Designing a minibinder against a Leucobacter OB domain

The target is the transport-associated OB type 2 domain-containing protein of a Leucobacter species, possibly just one domain of it: MATFAGDGNLFPVTHARPGSGGTVVATPIGNFESTMQVDSPSTVLVRPEDVQIVERHAGIESRVRSTFYYGATLEVELELGEVVVHATTAGTRAEQIAAGDLVGIRVAPDNVILLSGEGS

The starting binder is a helical design of 73 residues: SSAEEIRDELYDLYFDASAEYEENGDEEEMDEFYERFEEAMEEIEDPEERRLIREVYEIAKSYFERLIRRREQ

Folding the sequences together gives this model.
């Protein structure tokens, strides 16, 4: 069963304002730029496949907590302070990404989804 | 409340400092952020209000340090 809303990373928005290409938001792990224009966003949603794992200094620094190899895909748990972020990347990267590694996280602005209102 | 207004002010300084640094490597607005934070912590006595202000500080400090490291690479 595909759980469209149940597989996303959710970060609370602590502050937001308009940016040059949409909305700039602050979260406990840093700020994100989104191409969406949302007046009062409460939550950032980022799908695991939209979390880019990059060199540690090219994004928000994190530590690989665990990896789970499923053949075509590799699922990665990343620690950023007390926050755990879930990423899904190509299974061929299994030899390049290991628990304990320091990596960077990047999310393209088109993939930063802003939600408003009362989440459940 | 005045604590929420200060928090919002600090977030605006944080956004401005981040954008300025990313554009030209100028740390002066980071210094302005830290100065305003110190002033706020001297003005605010309530523990929960201080926690809100400190939260902004921790987010900004972590991000500024990563920006500086990124540019040095």
């Amino acid at each position: 069963m595909a759980t469209f809303a149940g597989d996303g990373n959710l970060f609370p928005v602590t502050h937001a304002r308009p940016g040059s290409g949409g909305t700039v938001v602050a979260t406990p792990i840093g700020n994100f730029e989104s191409t969406m224009q949302v007046d009062s966003p409460s939550t950032v949603l980022v799908r695991p496949e939209d979390v880019q794992i990059v060199e540690r200094h090219a994004g928000i620094e994190s530590r690989v907590r665990s990896t789970f190899y499923y053949g075509a895909t590799l699922e990665v748990e990343l620690e950023l302070g007390e926050v755990v972020v879930h990423a899904t990347t190509a299974g061929t990267r299994a030899e390049q990404i290991a628990a304990g590694d320091l990596v960077g996280i990047r999310v393209a602005p088109d993939n930063v989804i802003l939600l408003s209102g009362e989440g459940s | 409340s005045s604590a929420e207004e200060i928090r919002d002010e600090l977030y605006d300084l944080y956004f401005d400092a981040s954008a300025e640094y990313e554009e030209n490597g100028d740390e002066e607005e980071m210094d302005e952020f830290y100065e305003r934070f110190e002033e706020a912590m001297e003005e605010i006595e309530d523990p929960e209000e201080r926690r809100l202000i400190r939260e902004v500080y921790e987010i900004a400090k972590s991000y500024f340090e990563r920006l500086i490291r990124r540019r040095e690479q």

The site consists of strands and neighboring loops. The binder's first helix lies over target Thr14, His15, Arg17, Val24 to Ala26 and Asn31. Its third helix runs past target Pro28, Ile29 and Asn31 toward His57, Ile60 and Glu61.

All structures and outcomes here are computed predictions, and real binding may differ. Each step alters the working design, meaning the best so far, and only improvements carry forward.

Step 1. Binder Asp26 sits in a loop with no lasting target contact. Could D26S boost predicted affinity?

Result: No, binding is expected to stay level. Serine makes no lasting contact either, which probably explains the indifference.

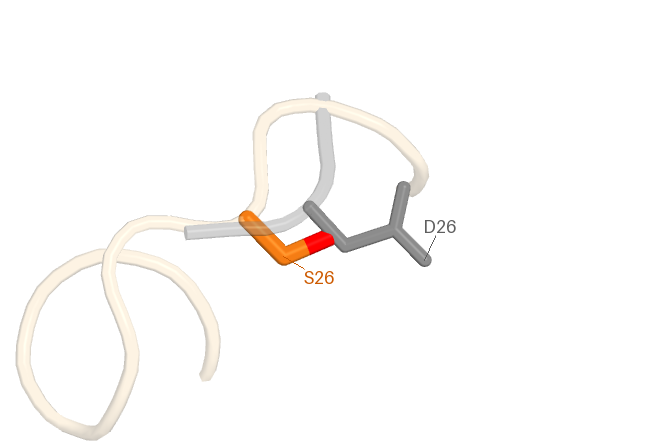
D26S, with the old side chain gray and the new one orange; target residues, blue in close-ups, are too distant to appear. Dashes in these pictures mark polar contacts in a single prediction; some don't hold up in repeat predictions, and the text doesn't count them.

Step 2. Binder Arg66, on the third helix, hydrogen-bonds to the backbone of target Ile29 and rests against Ile60. True or false: R66M weakens predicted binding.

Result: True, the variant is modelled as binding less tightly. It cannot be placed reliably on the target, so the backbone bond may matter in this particular design.

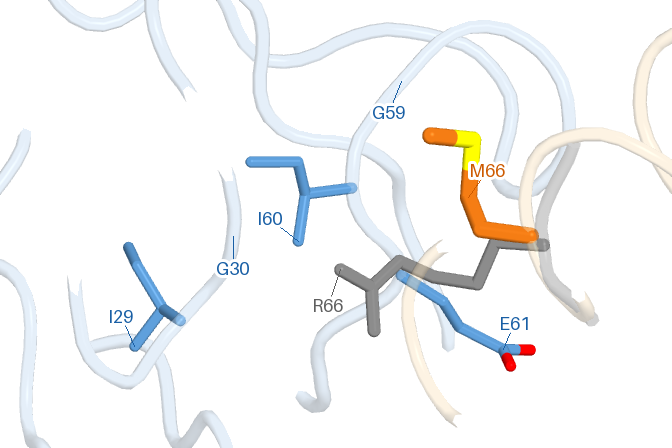
R66M overlaid on the earlier pose, beside target Ile29, Ile60 and Glu61.

Step 3. Binder Tyr11 hydrogen-bonds to target Thr14 and touches His15 and Ala26, while binder Arg69 forms a salt bridge with target Glu61. Would I regret ordering Y11Q with R69E?

Result: Probably; predicted binding gets far worse, and no dependable arrangement emerges. Losing the aromatic ring or facing target Glu61 with another negative charge could each be responsible.

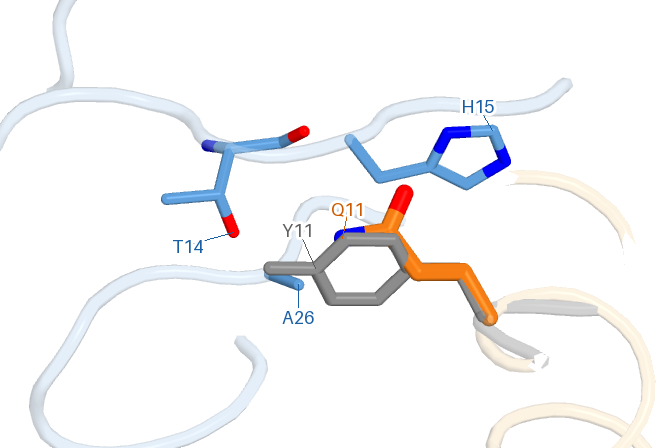
Y11Q overlaid on the earlier pose, beside target Thr14, His15 and Ala26.

Step 4. R66Y puts an aromatic ring in place of the binder arginine that reaches target Ile29 and Ile60. Could it raise predicted affinity?

Result: No, binding is expected to weaken. The placement is uncertain, but a rigid tyrosine may be unable to reproduce arginine's backbone bond, on which this design seems to rely.

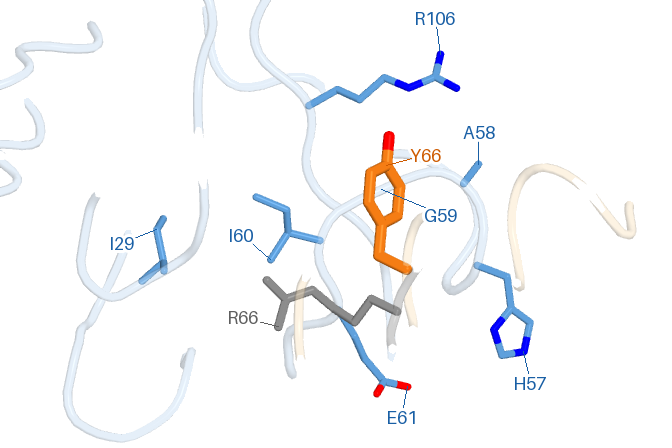
R66Y near target Ile29, His57, Ile60 and Glu61.

Step 5. Binder Ile59 leans on target Pro28, and binder Arg66 meets target Ile29 and Ile60. True or false: I59L with R66M loosens predicted binding.

Result: True, computed binding is far weaker, with no settled pose. The loss exceeds that from R66M alone, suggesting that leucine's different branching adds a cost here.

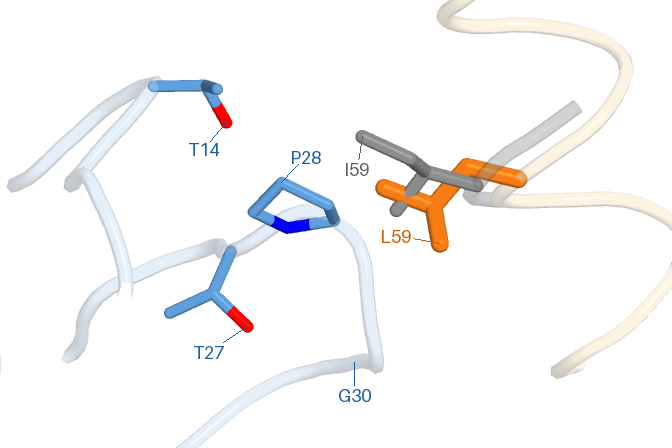
I59L near target Thr14, Thr27 and Pro28.

Step 6. Binder Tyr14, on the first helix, lies against target Asn31 and hydrogen-bonds to its side chain and backbone. Is Y14F a change I'd regret?

Result: Probably; predicted binding gets worse and the pose becomes uncertain. Phenylalanine lacks only the hydroxyl, so those hydrogen bonds appear important.

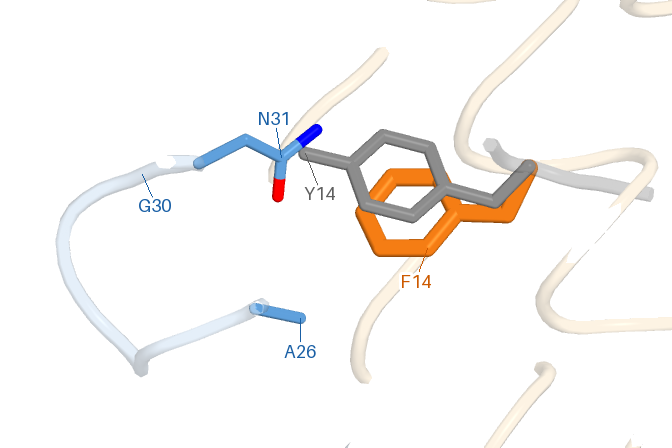
Y14F near target Ala26, Gly30 and Asn31.

Step 7. Binder Tyr14 bonds to target Asn31, and binder Asp16 pairs with the charge of target Arg17. Could Y14W with D16T strengthen predicted binding?

Result: No, it is expected to fall sharply, and the new contacts are unclear. Tryptophan is bulkier and has no hydroxyl, while threonine has no charge; either could hurt.

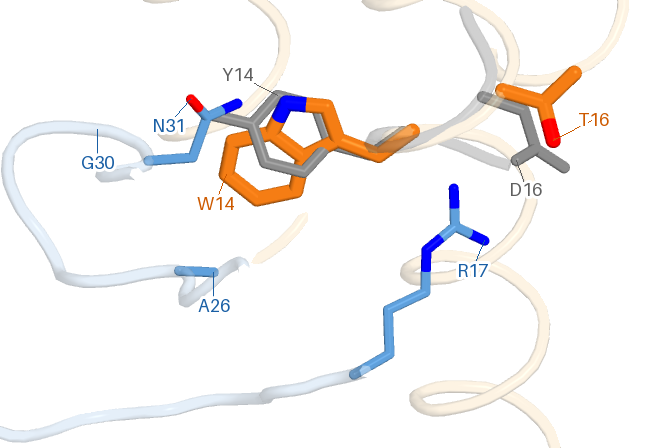
Y14W and D16T overlaid on the earlier pose, beside target Arg17 and Asn31.

Step 8. Binder Phe37, on the second helix, has no regular contact with the target. True or false: F37Y lowers predicted affinity.

Result: False; modelled binding is roughly equal. Tyrosine also stays off the interface, where its hydroxyl seems tolerated.

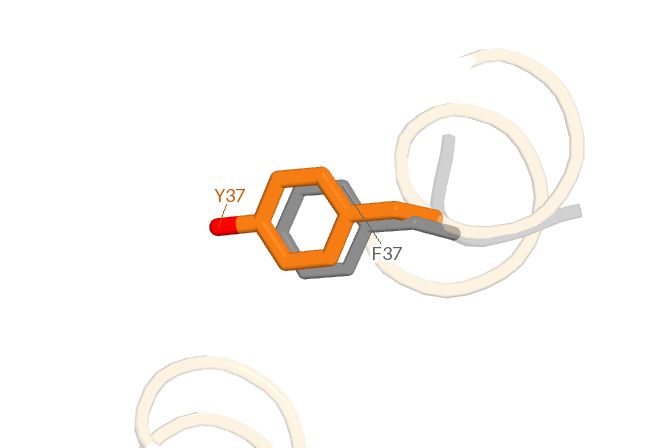
F37Y, with no target residue close enough to show.

Step 9. I59Y enlarges the binder side chain resting on target Pro28. Would I regret ordering it?

Result: Not really; predicted binding is about unchanged. Binder Tyr59 meets target Ala26 and hydrogen-bonds to the Thr27 backbone, but binder Tyr11 loses its hold on target Thr14 and Ala26. The gains and losses may cancel.

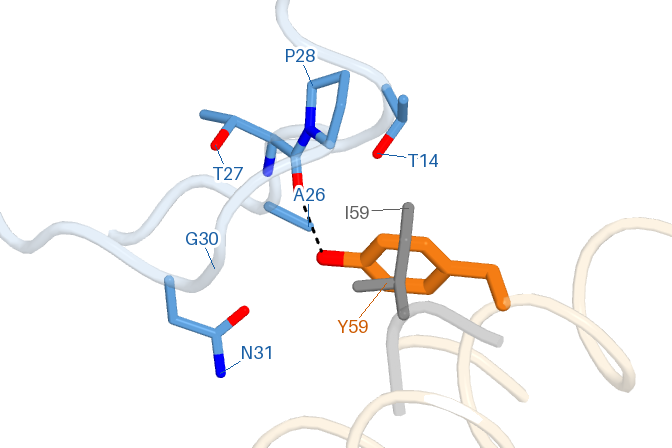
I59Y near target Thr14, Ala26, Thr27 and Pro28.

Step 10. Binder Tyr63, on the third helix, presses against target Asn31. Could Y63N boost predicted affinity?

Result: No, a large drop is expected, with no reliable placement. The small, polar asparagine probably cannot cover the surface that the ring does.

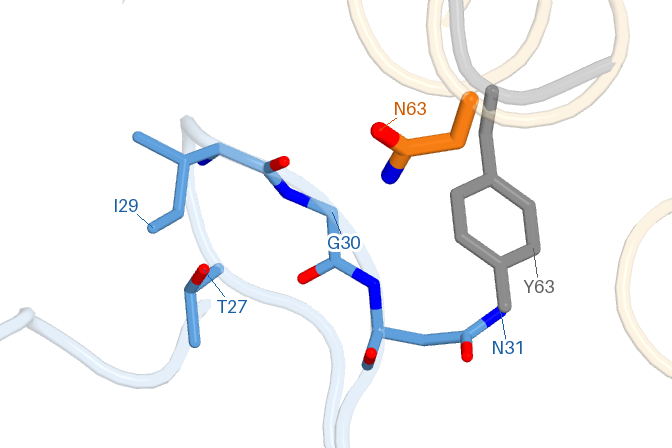
Y63N overlaid on the earlier pose, beside target Gly30 and Asn31.

Step 11. Binder Glu9, on the first helix, has no lasting target contact, while binder Arg70, on the third, lies against target His57. True or false: E9A with R70N weakens predicted binding.

Result: False; the variant is predicted to bind more tightly and becomes the working design. Binder Ala9 stays off the interface, and Asn70 only grazes target Arg56, His57 and Gly59, so contacts do not readily explain the gain. Alanine may stabilize the helix, or a short neutral residue may suit this target loop, but neither change is tested alone.

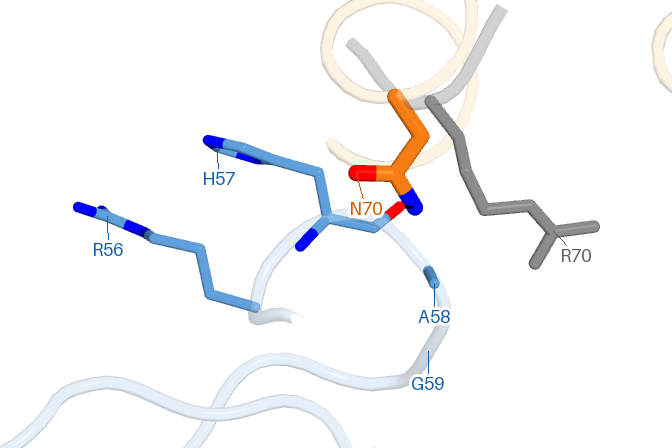
R70N near target Arg56, His57 and Gly59.

Step 12. Binder Phe15 nestles among target His15, Arg17, Val24, Val25, Ala26 and Asn31, and binder Ile59 now touches target Thr14. Would I regret combining F15H with I59Q?

Result: Probably; computed binding is much worse and the pose is unresolved. Both changes make hydrophobic side chains more polar, which could undermine packing at either place.

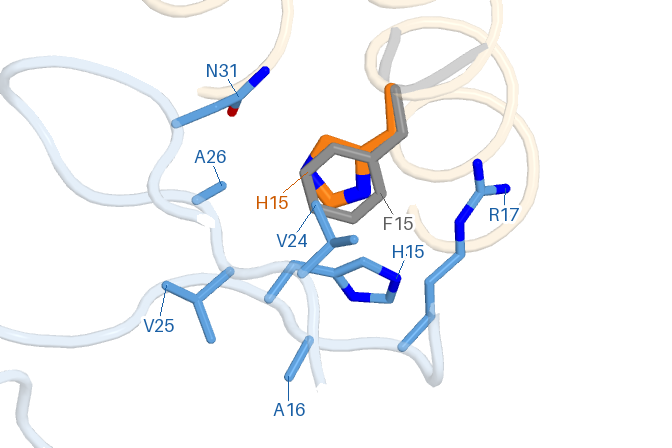
F15H overlaid on the earlier pose, beside target His15, Arg17, Val24 and Ala26.

Step 13. Binder Asp26 still has no steady partner on the target. Could D26S raise predicted affinity in the new working design?

Result: No, binding is again expected to stay level. Serine finds no partner either, suggesting that this loop position contributes little.

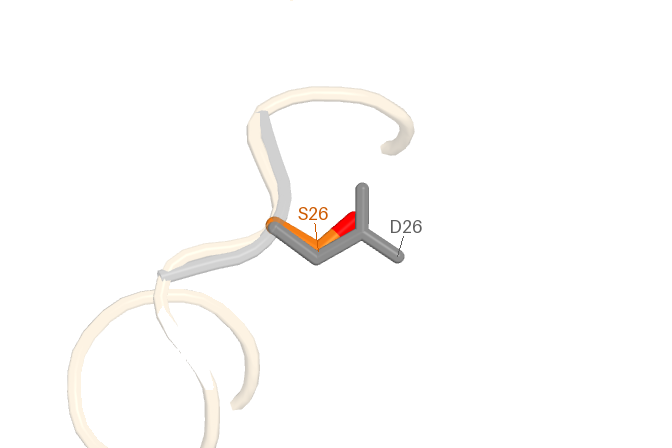
D26S with the old binder overlaid on the new pose and no target residue nearby.

Step 14. Binder Glu23, on the first helix, makes no persistent target contact. True or false: the charge reversal E23R lowers predicted affinity.

Result: False; modelled binding is about equal. Binder Arg23 remains outside the interface. Binder Asn70 gains a hydrogen bond to the backbone of target Gly59, without evident benefit.

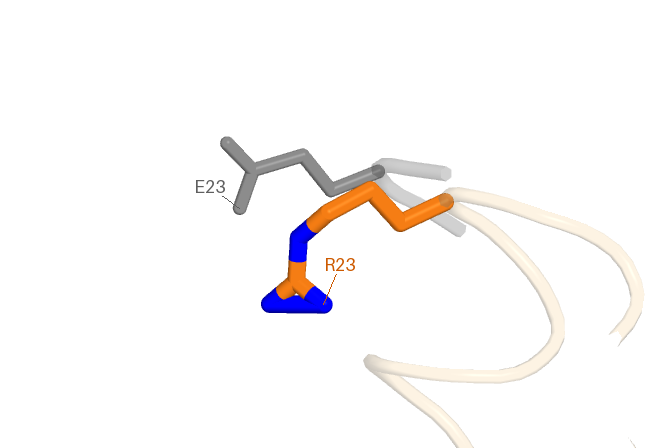
E23R, with no target residue within view.

Step 15. Binder Phe15 covers the target strands around Val24, and binder Arg66 bonds to the backbone of target Ile29. Are F15D and R66K a pair I'd regret ordering?

Result: Probably; predicted binding gets far worse, with no trustworthy pose. Burying aspartate's charge on a largely nonpolar patch is a plausible cause, though the lysine could contribute.

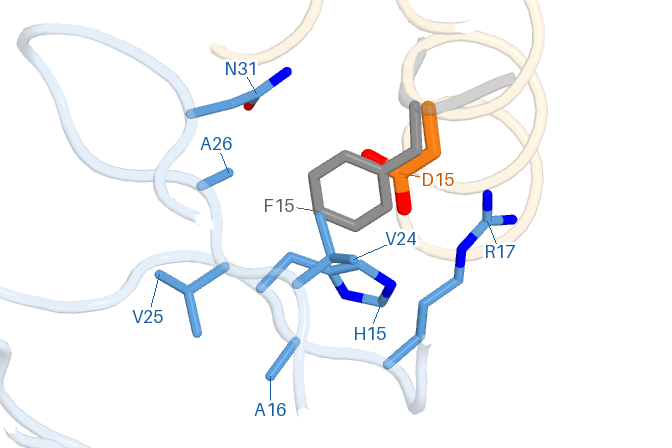
F15D overlaid on the earlier pose, beside target Arg17, Val24, Val25 and Ala26.

Step 16. Binder Arg66 retains its backbone bond to target Ile29 but no longer rests on Ile60. Could R66M boost predicted affinity?

Result: Yes, a large gain is expected, and the change joins the working design. Binder Met66 settles against target Ile60, a good hydrophobic match, and binder Asn70 bonds to the backbone of target Gly59. Since the same change hurts in step 2, its value evidently depends on E9A, R70N or both. Perhaps the shorter residue at binder position 70 lets the helix sit where methionine fits.

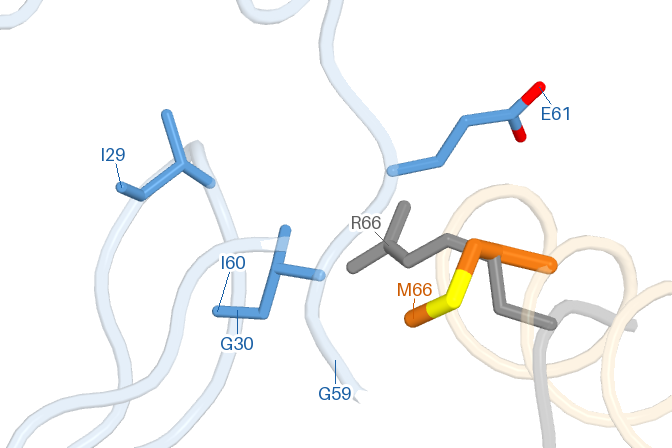
R66M near target Ile29, Gly59 and Ile60.

Step 17. Binder Tyr11 hydrogen-bonds to target Thr14 and touches His15 and Ala26, and binder Ile59 also meets target Thr14. True or false: Y11F with I59Y weakens predicted binding.

Result: True, modelled binding is far weaker. Binder Phe11 keeps target His15 and Ala26 but loses Thr14, while binder Tyr59 reaches target Ala26 and bonds to the Thr27 backbone. Binder Asp12 loses a salt bridge to target Arg17. New contacts from binder Arg7 to the target Thr14 backbone and from binder Met66 to target Glu61 apparently fail to compensate. I59Y alone is neutral in step 9, but in a different design, so the blame cannot be assigned.

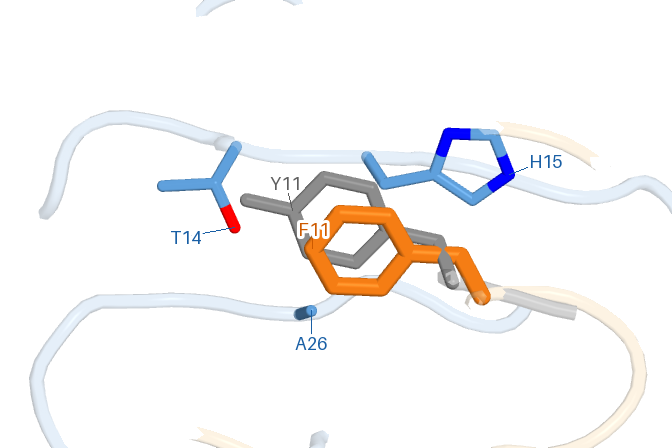
Y11F near target Thr14, His15 and Ala26.

Step 18. Neither binder Glu45, in a loop, nor Ser62, on the third helix, steadily touches the target. Would I regret ordering E45S with S62R?

Result: Not really; predicted binding hardly moves. Binder Ser45 stays clear, Arg62 hydrogen-bonds to the backbone of target Pro28, and binder Met66 reaches target Glu61. The new bond may merely replace one with water.

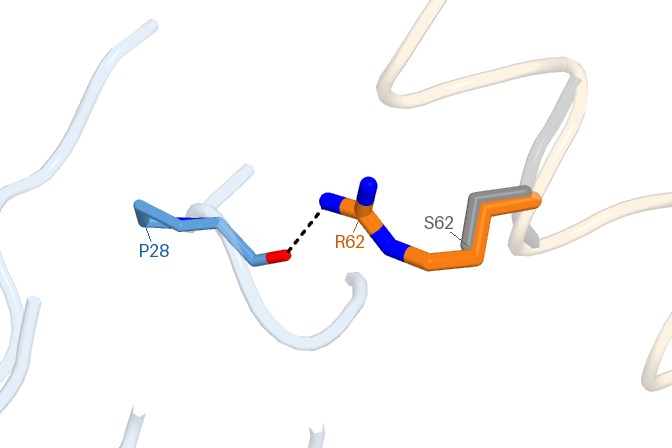
S62R near target Pro28.

Step 19. Binder Asp12 hydrogen-bonds to target His15 and forms a salt bridge with Arg17, while binder Ile59 rests on target Thr14. Could D12G with I59V improve predicted affinity?

Result: No, binding is expected to fall steeply. Binder Gly12 only brushes target Arg17, and binder Val59 scarcely reaches target Thr27. Lost polar bonds, reduced packing and glycine's tendency to loosen helices could all contribute.

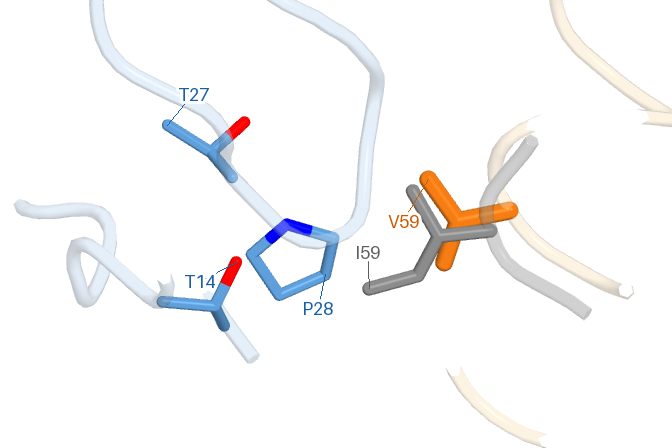
I59V near target Thr14, Thr27 and Pro28.

The best design overall carries E9A, R70N and R66M. It has a confidently modelled interface and is predicted to bind far better than the starting binder.

Its sequence is: SSAEEIRDALYDLYFDASAEYEENGDEEEMDEFYERFEEAMEEIEDPEERRLIREVYEIAKSYFEMLIRNREQ

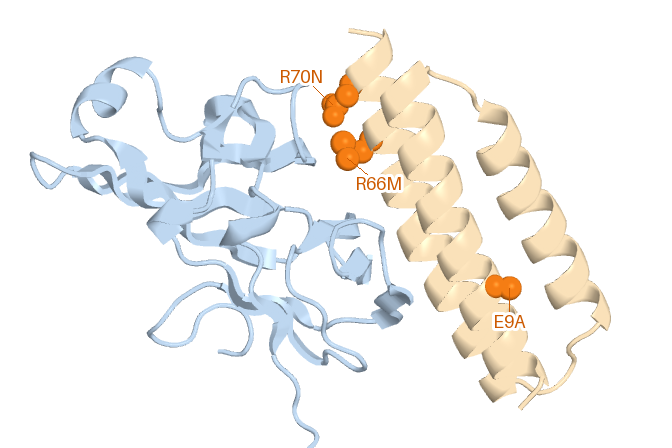
The final complex, with the target pale blue, the binder pale orange and the side chains from E9A, R66M and R70N as orange spheres.

What does this target want from a binder? On the binder's first helix, the predictions favor aromatic residues flanked by acidic ones. Phe15 covers the target strands, Tyr14 offers a hydroxyl to target Asn31, and binder Tyr11 meets target Thr14. Binder Asp12 and Asp16 pair with target Arg17. Of these binder residues only Tyr14 is tested alone, so the case for the others rests on contacts and paired changes.

On the third helix, the predictions favor a hydrophobic Ile59 and a ring at position 63, with Arg69 retained opposite target Glu61. They favor binder Met66 against target Ile60 once the binder also has Ala9 and Asn70, the latter hydrogen-bonding to target His57 and the Gly59 backbone.

Changes at binder positions 23, 26, 37, 45 and 62 bring little predicted benefit. The predictions argue against shrinking the interface aromatics, removing their hydroxyls or breaking the charge pairs, and against assuming that a change behaves the same once its neighbors differ.